Biochemist: The target is a MarR family transcriptional regulator from Streptomycetaceae, or one domain of it: MPGALRQLVIDHLRAHPDEAFTATKISRVIEKSSGAIANALDKLVKDGVADQMSDRPGTYRMATPNDKA

The starting binder is an antibody Fv: VH: QVQLVQSGAEVKKPGSSVKVSCKASGGTSNVYRLSWVRQAPGQGLEWMGWILAGFGETNYAQKFQGRVIITADESSNTAYMELNSLKSEDTAVYYCAKRPISFIVDDDDDDYKYKFIWGQGTMVTVSS VL: DIVLTQTPLSLPVSLGDQASISCRSSQSVVDYYGDTLFHWYLQKPGQSPKLLIYKVSNRASGVPDRFSGSGSGTDFTLKISRVEAEDLGVYFCSQVDQSGTLTFGAGTKLELK

This is the structural model for those sequences.
Amino acid sequence: MPGALRQLVIDHLRAHPDEAFTATKISRVIEKSSGAIANALDKLVKDGVADQMSDRPGTYRMATPNDKA
Amino acid sequence: QVQLVQSGAEVKKPGSSVKVSCKASGGTSNVYRLSWVRQAPGQGLEWMGWILAGFGETNYAQKFQGRVIITADESSNTAYMELNSLKSEDTAVYYCAKRPISFIVDDDDDDYKYKFIWGQGTMVTVSS
Amino acid sequence: DIVLTQTPLSLPVSLGDQASISCRSSQSVVDYYGDTLFHWYLQKPGQSPKLLIYKVSNRASGVPDRFSGSGSGTDFTLKISRVEAEDLGVYFCSQVDQSGTLTFGAGTKLELK
């Protein structure tokens, strides 16, 4: 189904909004490849739904409501 | 290091309200979960609720639902706990507590996710 | 909804004794990763609680190896192999659910006979 992985990733981030996750860590729960999850996370960051908190490794969490320039 | 400094002791009459402040200093994150926990004299620890600073979401223990209001002022890094309709059984030391880091890379790495930083406590005495 | 029942509530010891404290949870809490979010804290007089054991059996950094935690499901145990004076105080078990709700046991006072 289109968007099913996206929603699963959103649901995980929303359940833990004060934690940041790698794609690899989320893949332990969602049972999809870490590559697919990383792509979903990158799109969520582009869309303003998630924030990237680090790189190497990339870590991601739910975007805050007022996180705008 | 992060420190949590709470407002001073208060003496209140039954039916009144108290608002305790908890100021975080030395922290670097705008997003954190801060809990309020109380301890009546000679008794155990009782969780009252938390606020997720940065998002403004709150979660209250059922016992305190309708009497507690937890807020945060992000500009001053200060959280507040207001307890209304005070009773003598609300006499306790009130603590704020948070985790020191708001993001975590891996569950296997470190005990810091579970090491809460506690305020010094605020004694609230409710007497008639 | 979670209730943690600690026994005993008071544990008189002599220095050098082995001590054992039990905590029973009304329901098991396991996070999305399969971890049991069950912890032990020590509160010394005039101090806030300090983490001893996290996730059932992991000693926090700086905690001596005379402390050990065990258990599964709903039944958990903290053991001290040789009690020292610095170990006196009140021990609390705790669970954290996925919503961040903290539950504490009533405490066990470890005190000299």

How does it sit?

Structural biologist: All structures and binding effects here are computed, not measured. Numbering runs sequentially along each chain. I label antibody residues heavy or light, and the rest are the target's. Heavy CDR-H1 and CDR-H2 cover the Pro17–Asp18 loop and the region around Met62. Heavy Arg33 and heavy Arg99 form salt bridges to Asp18, the latter also to Glu19. Light Tyr33 lies against Phe21, Lys25 and Val29.

Biochemist: Heavy Phe103, in CDR-H3, only grazes Ala20. What consequence does F103Y have for binding?

Structural biologist: Predicted binding becomes stronger, making this the incumbent. The tyrosine rests against Ala20, Met53 and Arg61, with hydrogen bonds to Arg61 and, through backbone, Ser54. A ring with a polar tip probably suits these partly greasy, partly polar strands.

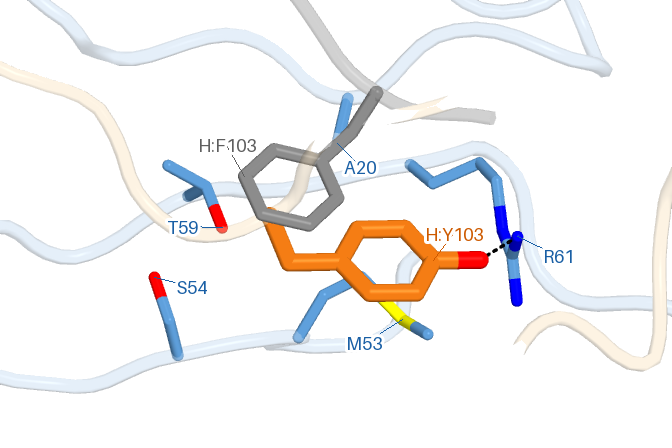
Heavy F103Y near Ala20, Met53, Ser54 and Arg61, with the old side chain gray, the new one orange and target residues blue. Dashes in these pictures mark polar contacts in a single prediction; some don't hold up in repeat predictions, and the text doesn't count them.

Biochemist: Take heavy Y32E, R33K, Y103F and V105R together. Heavy Tyr32 brushes Asp18, heavy Arg33 pairs with it, heavy Tyr103 holds those strands, and heavy Val105 meets Thr22 and Lys25. What is the impact?

Structural biologist: Computed binding strength falls sharply, and the variant has no reliable placement. Glutamate near Asp18 or arginine near Lys25 could be repelled, but no swap can be singled out.

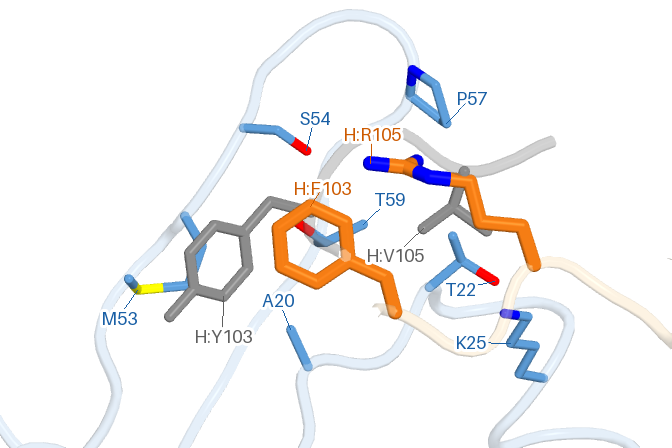
Heavy Y103F and V105R on the earlier pose, near Ala20, Thr22, Lys25 and Met53.

Biochemist: Light Tyr32 touches His12, His16, Phe21 and Val29 and hydrogen-bonds to Glu19. What would you expect of Y32L?

Structural biologist: Probably stronger binding, and it becomes the incumbent. Leucine keeps only Val29, so local contacts don't explain the gain. The pose shifts, which may matter more: heavy Val31 gains Met62, Ala63 and a backbone hydrogen bond to Arg61, while heavy Arg33 loses its salt bridge.

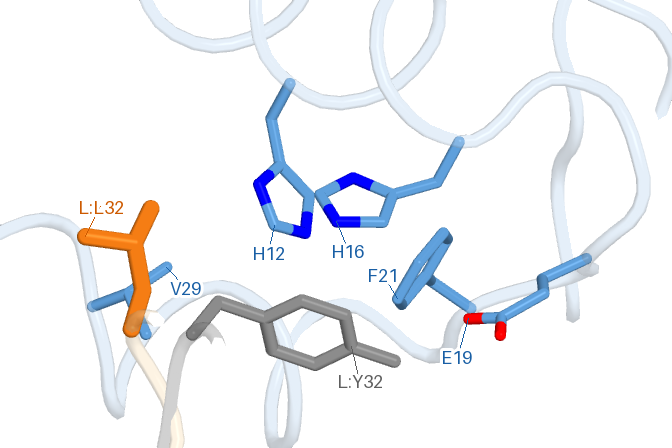
Light Y32L beside His12, His16, Glu19, Phe21 and Val29.

Biochemist: Light Gln98, in CDR-L3, has no lasting contact with the target. Does the Q98S variant gain or lose affinity?

Structural biologist: It loses a great deal of predicted affinity. Serine makes no lasting contact either, but the pose moves and heavy Val31 gives up its new hold. The effect seems indirect.

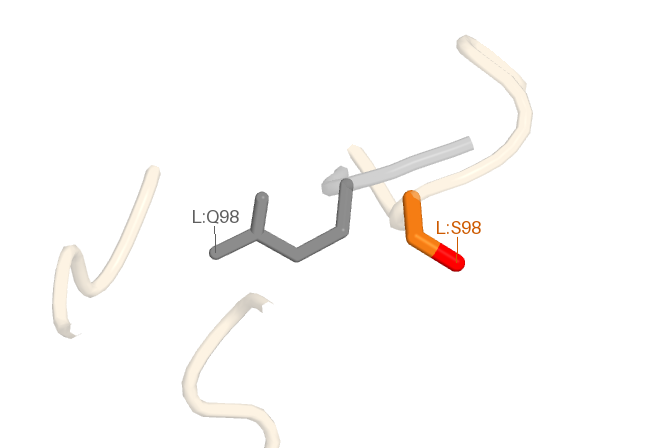
Light Q98S, with no target residue close enough to draw.

Biochemist: Heavy Phe55 lies against Arg14, Met62 and Thr64. How would you rate F55D for affinity?

Structural biologist: Strongly negative, most likely, with no dependable docking. Aspartate might in principle pair with Arg14, but this patch appears to need a broad nonpolar face covering the methionine.

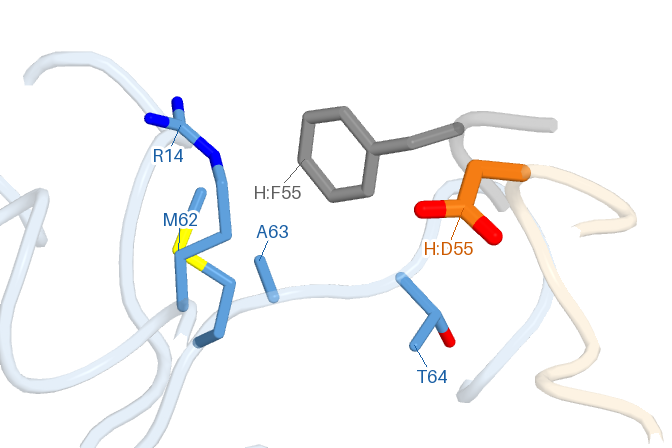
Heavy F55D near Arg14, Met62, Ala63 and Thr64.

Biochemist: Heavy Val105 contacts Pro57 and Thr59. What does V105T do to binding?

Structural biologist: Predicted binding is about unchanged, so the incumbent stays. Threonine meets Thr22 instead, and neighbouring contacts are both gained and lost. Its valine-like shape probably makes it an easy substitute.

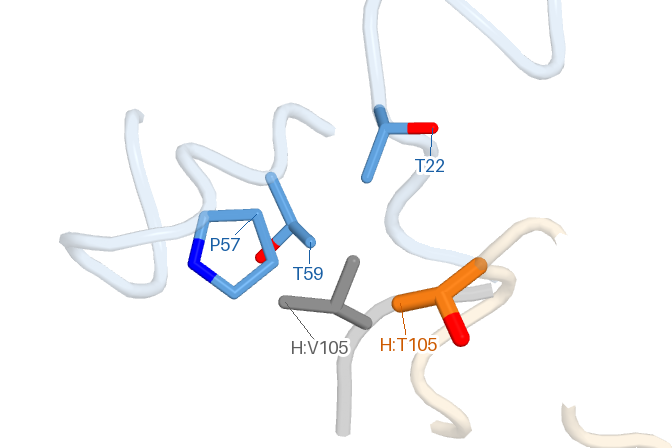
Heavy V105T among Thr22, Pro57 and Thr59.

Biochemist: Heavy Gly54 just reaches Thr64. What is the impact of G54S?

Structural biologist: Modelled binding strength drops steeply, leaving no convincing complex. So faint a contact doesn't explain that. CDR-H2 may need glycine's backbone freedom, or lack room for a side chain.

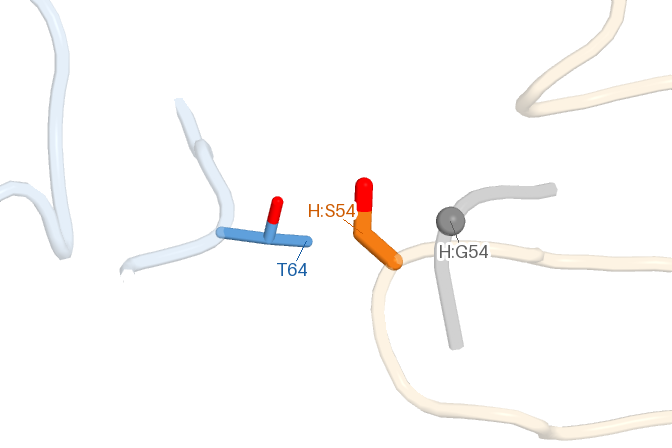
Heavy G54S on the earlier pose, beside Thr64.

Biochemist: Light Leu32 rests on Val29. What do you expect from L32N?

Structural biologist: Probably much weaker binding, with the placement uncertain. Leucine and tyrosine both offer Val29 a nonpolar surface, which the polar amide presumably cannot.

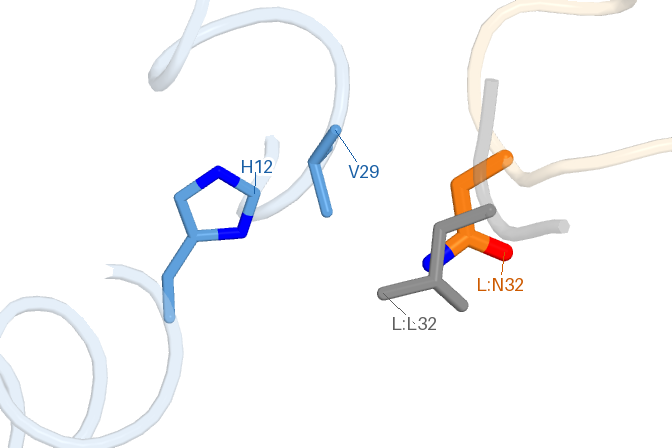
Light L32N near His12 and Val29.

Biochemist: Consider heavy K113H with light Y33H. Heavy Lys113 sits near the like-charged Lys25. Light Tyr33 spans His12, Phe21, Lys25, Arg28 and Val29, hydrogen-bonding to His12 and the Lys25 backbone. Is affinity gained or lost?

Structural biologist: Predicted affinity is lost heavily, and no trustworthy pose emerges. Histidine may cover that helix face poorly, outweighing any relief of repulsion, but the swaps aren't separated.

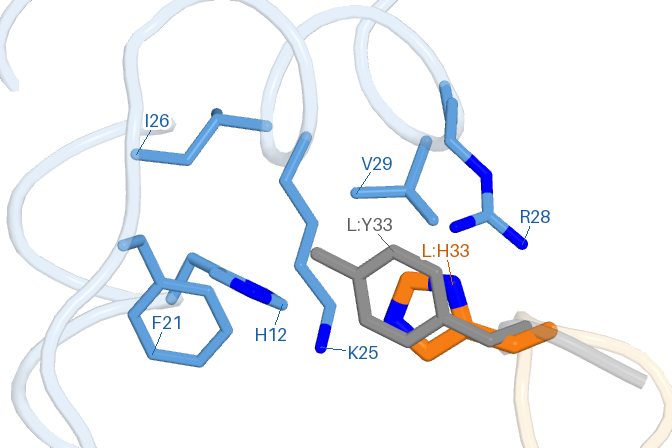
Light Y33H on the earlier pose, near His12, Phe21, Lys25, Arg28 and Val29.

Biochemist: How do you rate heavy S29G, V31I, Y103F and K115S combined? Heavy Ser29 hydrogen-bonds to Arg61, heavy Val31 holds Arg61 through Ala63, heavy Tyr103 touches Met53, and heavy Lys115 has no regular partner.

Structural biologist: Very negative, most likely, without a credible binding position. Removing hydroxyls and enlarging the valine could unsettle the grip around Arg61, though the blame can't be assigned.

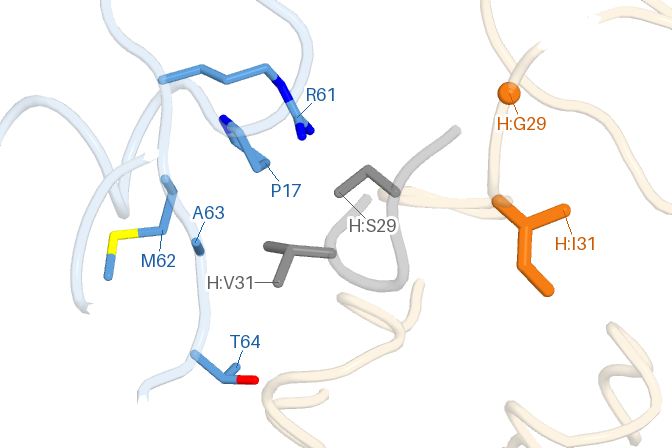
Heavy V31I and S29G on the earlier pose, near Arg61, Met62, Ala63 and Thr64.

Biochemist: Now heavy V105T and K113R, with light L32Y and Y33L. Heavy Val105 touches Pro57 and Thr59, heavy Lys113 neighbours Lys25, light Leu32 meets Val29, and light Tyr33 spans the helix face. What is the consequence?

Structural biologist: Binding is predicted to strengthen, and all these swaps enter the incumbent. In a shifted pose, heavy Thr105 meets Thr22 and heavy Arg113 lies against Glu19. Light Tyr32 covers His12, His16, Phe21 and Val29 and hydrogen-bonds to Glu19, while light Leu33 only skims Val29. CDR-L1 may do best with a single tyrosine here, and arginine may suit the acidic neighbour, but the credit belongs to the set.

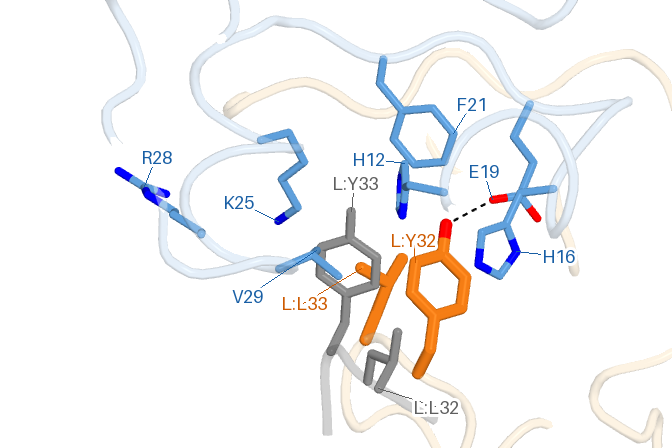
Light Y33L and L32Y near His12, His16, Glu19, Phe21 and Val29.

Biochemist: Heavy Ile104 sits against Phe21 and Lys25, with backbone-to-backbone hydrogen bonds to Ala20 and Thr22. What is the impact of I104T?

Structural biologist: Computed binding strength decreases greatly. Threonine makes only glancing contacts, and the backbone bonds go. The nonpolar side chain probably holds the loop against the target's strand so that those bonds can form.

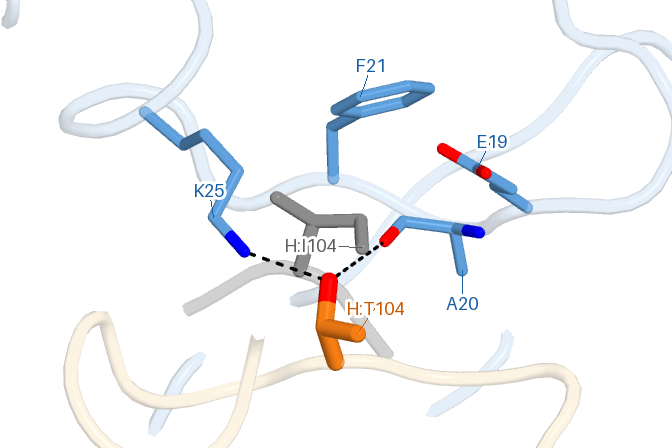
Heavy I104T near Glu19, Ala20, Phe21 and Lys25.

Biochemist: Heavy Leu52 contacts Pro17 and Asp18, and light Gln98 still has no steady partner. What would you expect of heavy L52I with light Q98S?

Structural biologist: Probably stronger binding, and both are carried forward. Heavy Ile52 keeps Pro17, light Ser98 brushes His16, and heavy Ser29 and heavy Val31 regain hydrogen bonds to Arg61. Isoleucine's branching may help seat CDR-H1, but it is never tried alone. Light Q98S fared badly in an earlier incumbent, so its effect may depend on context.

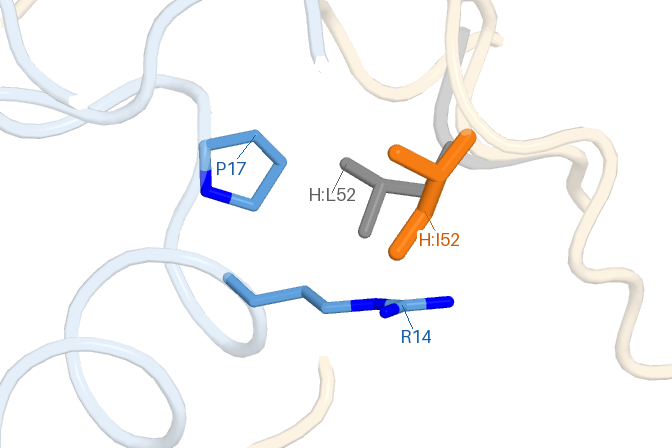
Heavy L52I near Arg14 and Pro17.

Biochemist: Heavy Ile104 now touches Glu19 as well as Phe21 and Lys25, with its backbone bonds intact. Does I104V gain or lose affinity?

Structural biologist: It loses predicted affinity, though less than with threonine. Valine keeps the same partners and backbone bonds, but heavy Arg99 loses Glu19 and heavy Ile101 loses Met53. The shorter side chain probably seats the loop less snugly.

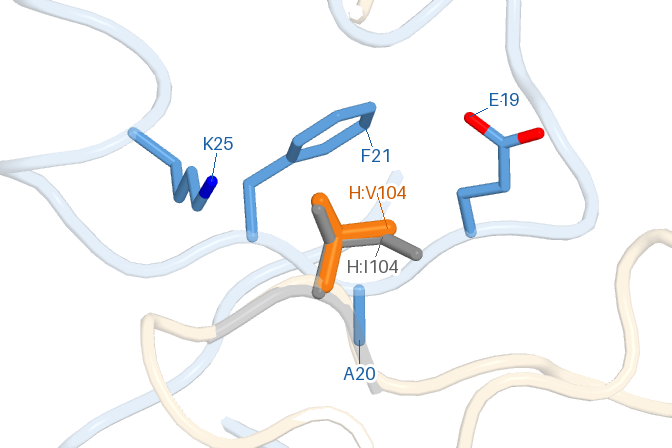
Heavy I104V beside Glu19, Ala20, Phe21 and Lys25.

Biochemist: Heavy Arg99 forms a salt bridge with Glu19. How would you rate R99H?

Structural biologist: Strongly negative, most likely. Histidine finds no stable partner, and CDR-H1 loses its hydrogen bonds to Arg61. Heavy Arg33 regains its Asp18 salt bridge, but that doesn't compensate. Shorter and mostly neutral, histidine probably lacks the reach and charge for Glu19.

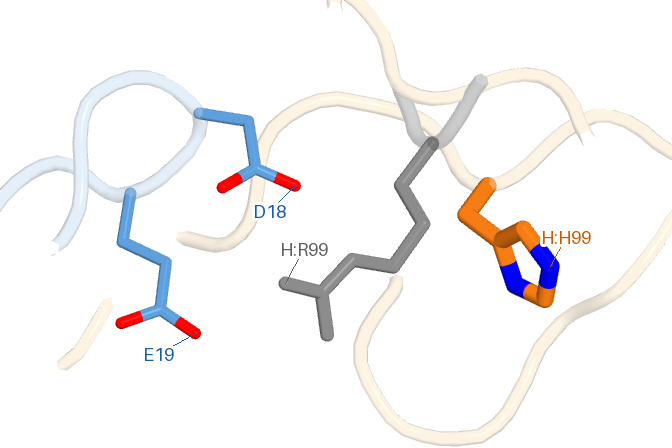
Heavy R99H near Asp18 and Glu19.

Biochemist: Take heavy S29D, E57T, T105I and R113Y. Heavy Ser29 bonds to Arg61, heavy Glu57 grazes Arg14, heavy Thr105 touches Thr22 and Pro57, and heavy Arg113 lies against Glu19. What happens to binding?

Structural biologist: It becomes far weaker in the prediction, with no settled pose. Losing positive charge beside Glu19 or crowding Thr22 could contribute, but the swaps can't be disentangled.

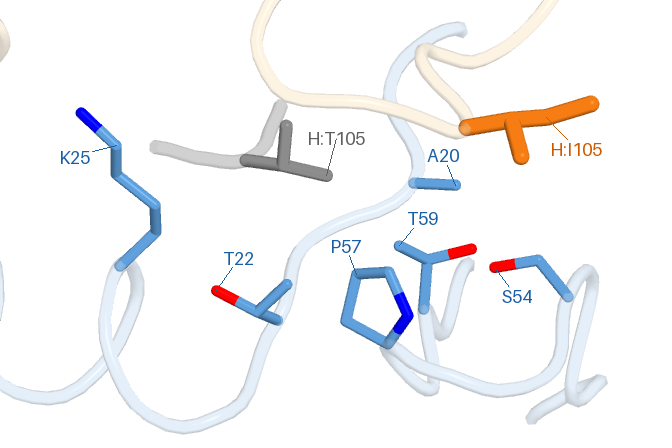
Heavy T105I on the earlier pose, near Thr22, Pro57 and Thr59.

Biochemist: Which design comes out best overall?

Structural biologist: The incumbent, with heavy L52I, F103Y, V105T and K113R and light Y33L and Q98S, and light Tyr32 restored. It is predicted to bind far better than the start, with a confidently modelled interface: VH: QVQLVQSGAEVKKPGSSVKVSCKASGGTSNVYRLSWVRQAPGQGLEWMGWIIAGFGETNYAQKFQGRVIITADESSNTAYMELNSLKSEDTAVYYCAKRPISYITDDDDDDYRYKFIWGQGTMVTVSS VL: DIVLTQTPLSLPVSLGDQASISCRSSQSVVDYLGDTLFHWYLQKPGQSPKLLIYKVSNRASGVPDRFSGSGSGTDFTLKISRVEAEDLGVYFCSQVDSSGTLTFGAGTKLELK

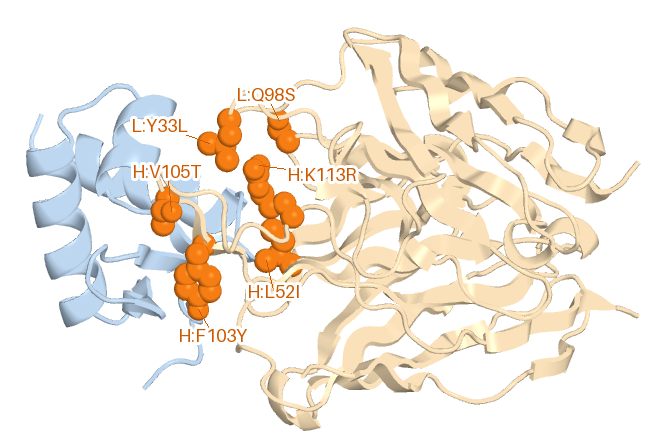
The final complex, with the target pale blue, the binder pale orange and side chains that differ from the start as orange spheres.

Biochemist: So what does this target want from a binder?

Structural biologist: The predictions favor a CDR-H3 laid along the target's strand, with heavy Ser102 and heavy Ile104 pairing backbones with Asp18, Ala20 and Thr22. They favor isoleucine's nonpolar bulk at heavy 104 against Phe21, tyrosine at heavy 103 by Met53, and arginine at heavy 99 reaching Glu19. Heavy 105 accepts valine or threonine.

Around that core, they favor an aromatic at heavy 55 over Met62, glycine at heavy 54, a branched nonpolar residue at heavy 52 on Pro17, and tyrosine or leucine at light 32 against Val29. The better poses often have CDR-H1 hydrogen-bonded to Arg61.

They disfavor small polar or charged residues on the nonpolar patches, shortening heavy Ile104, and giving up the salt bridge to Glu19. Even a position with no target contact, such as light 98, can move the whole pose, so each swap needs judging in the design that carries it.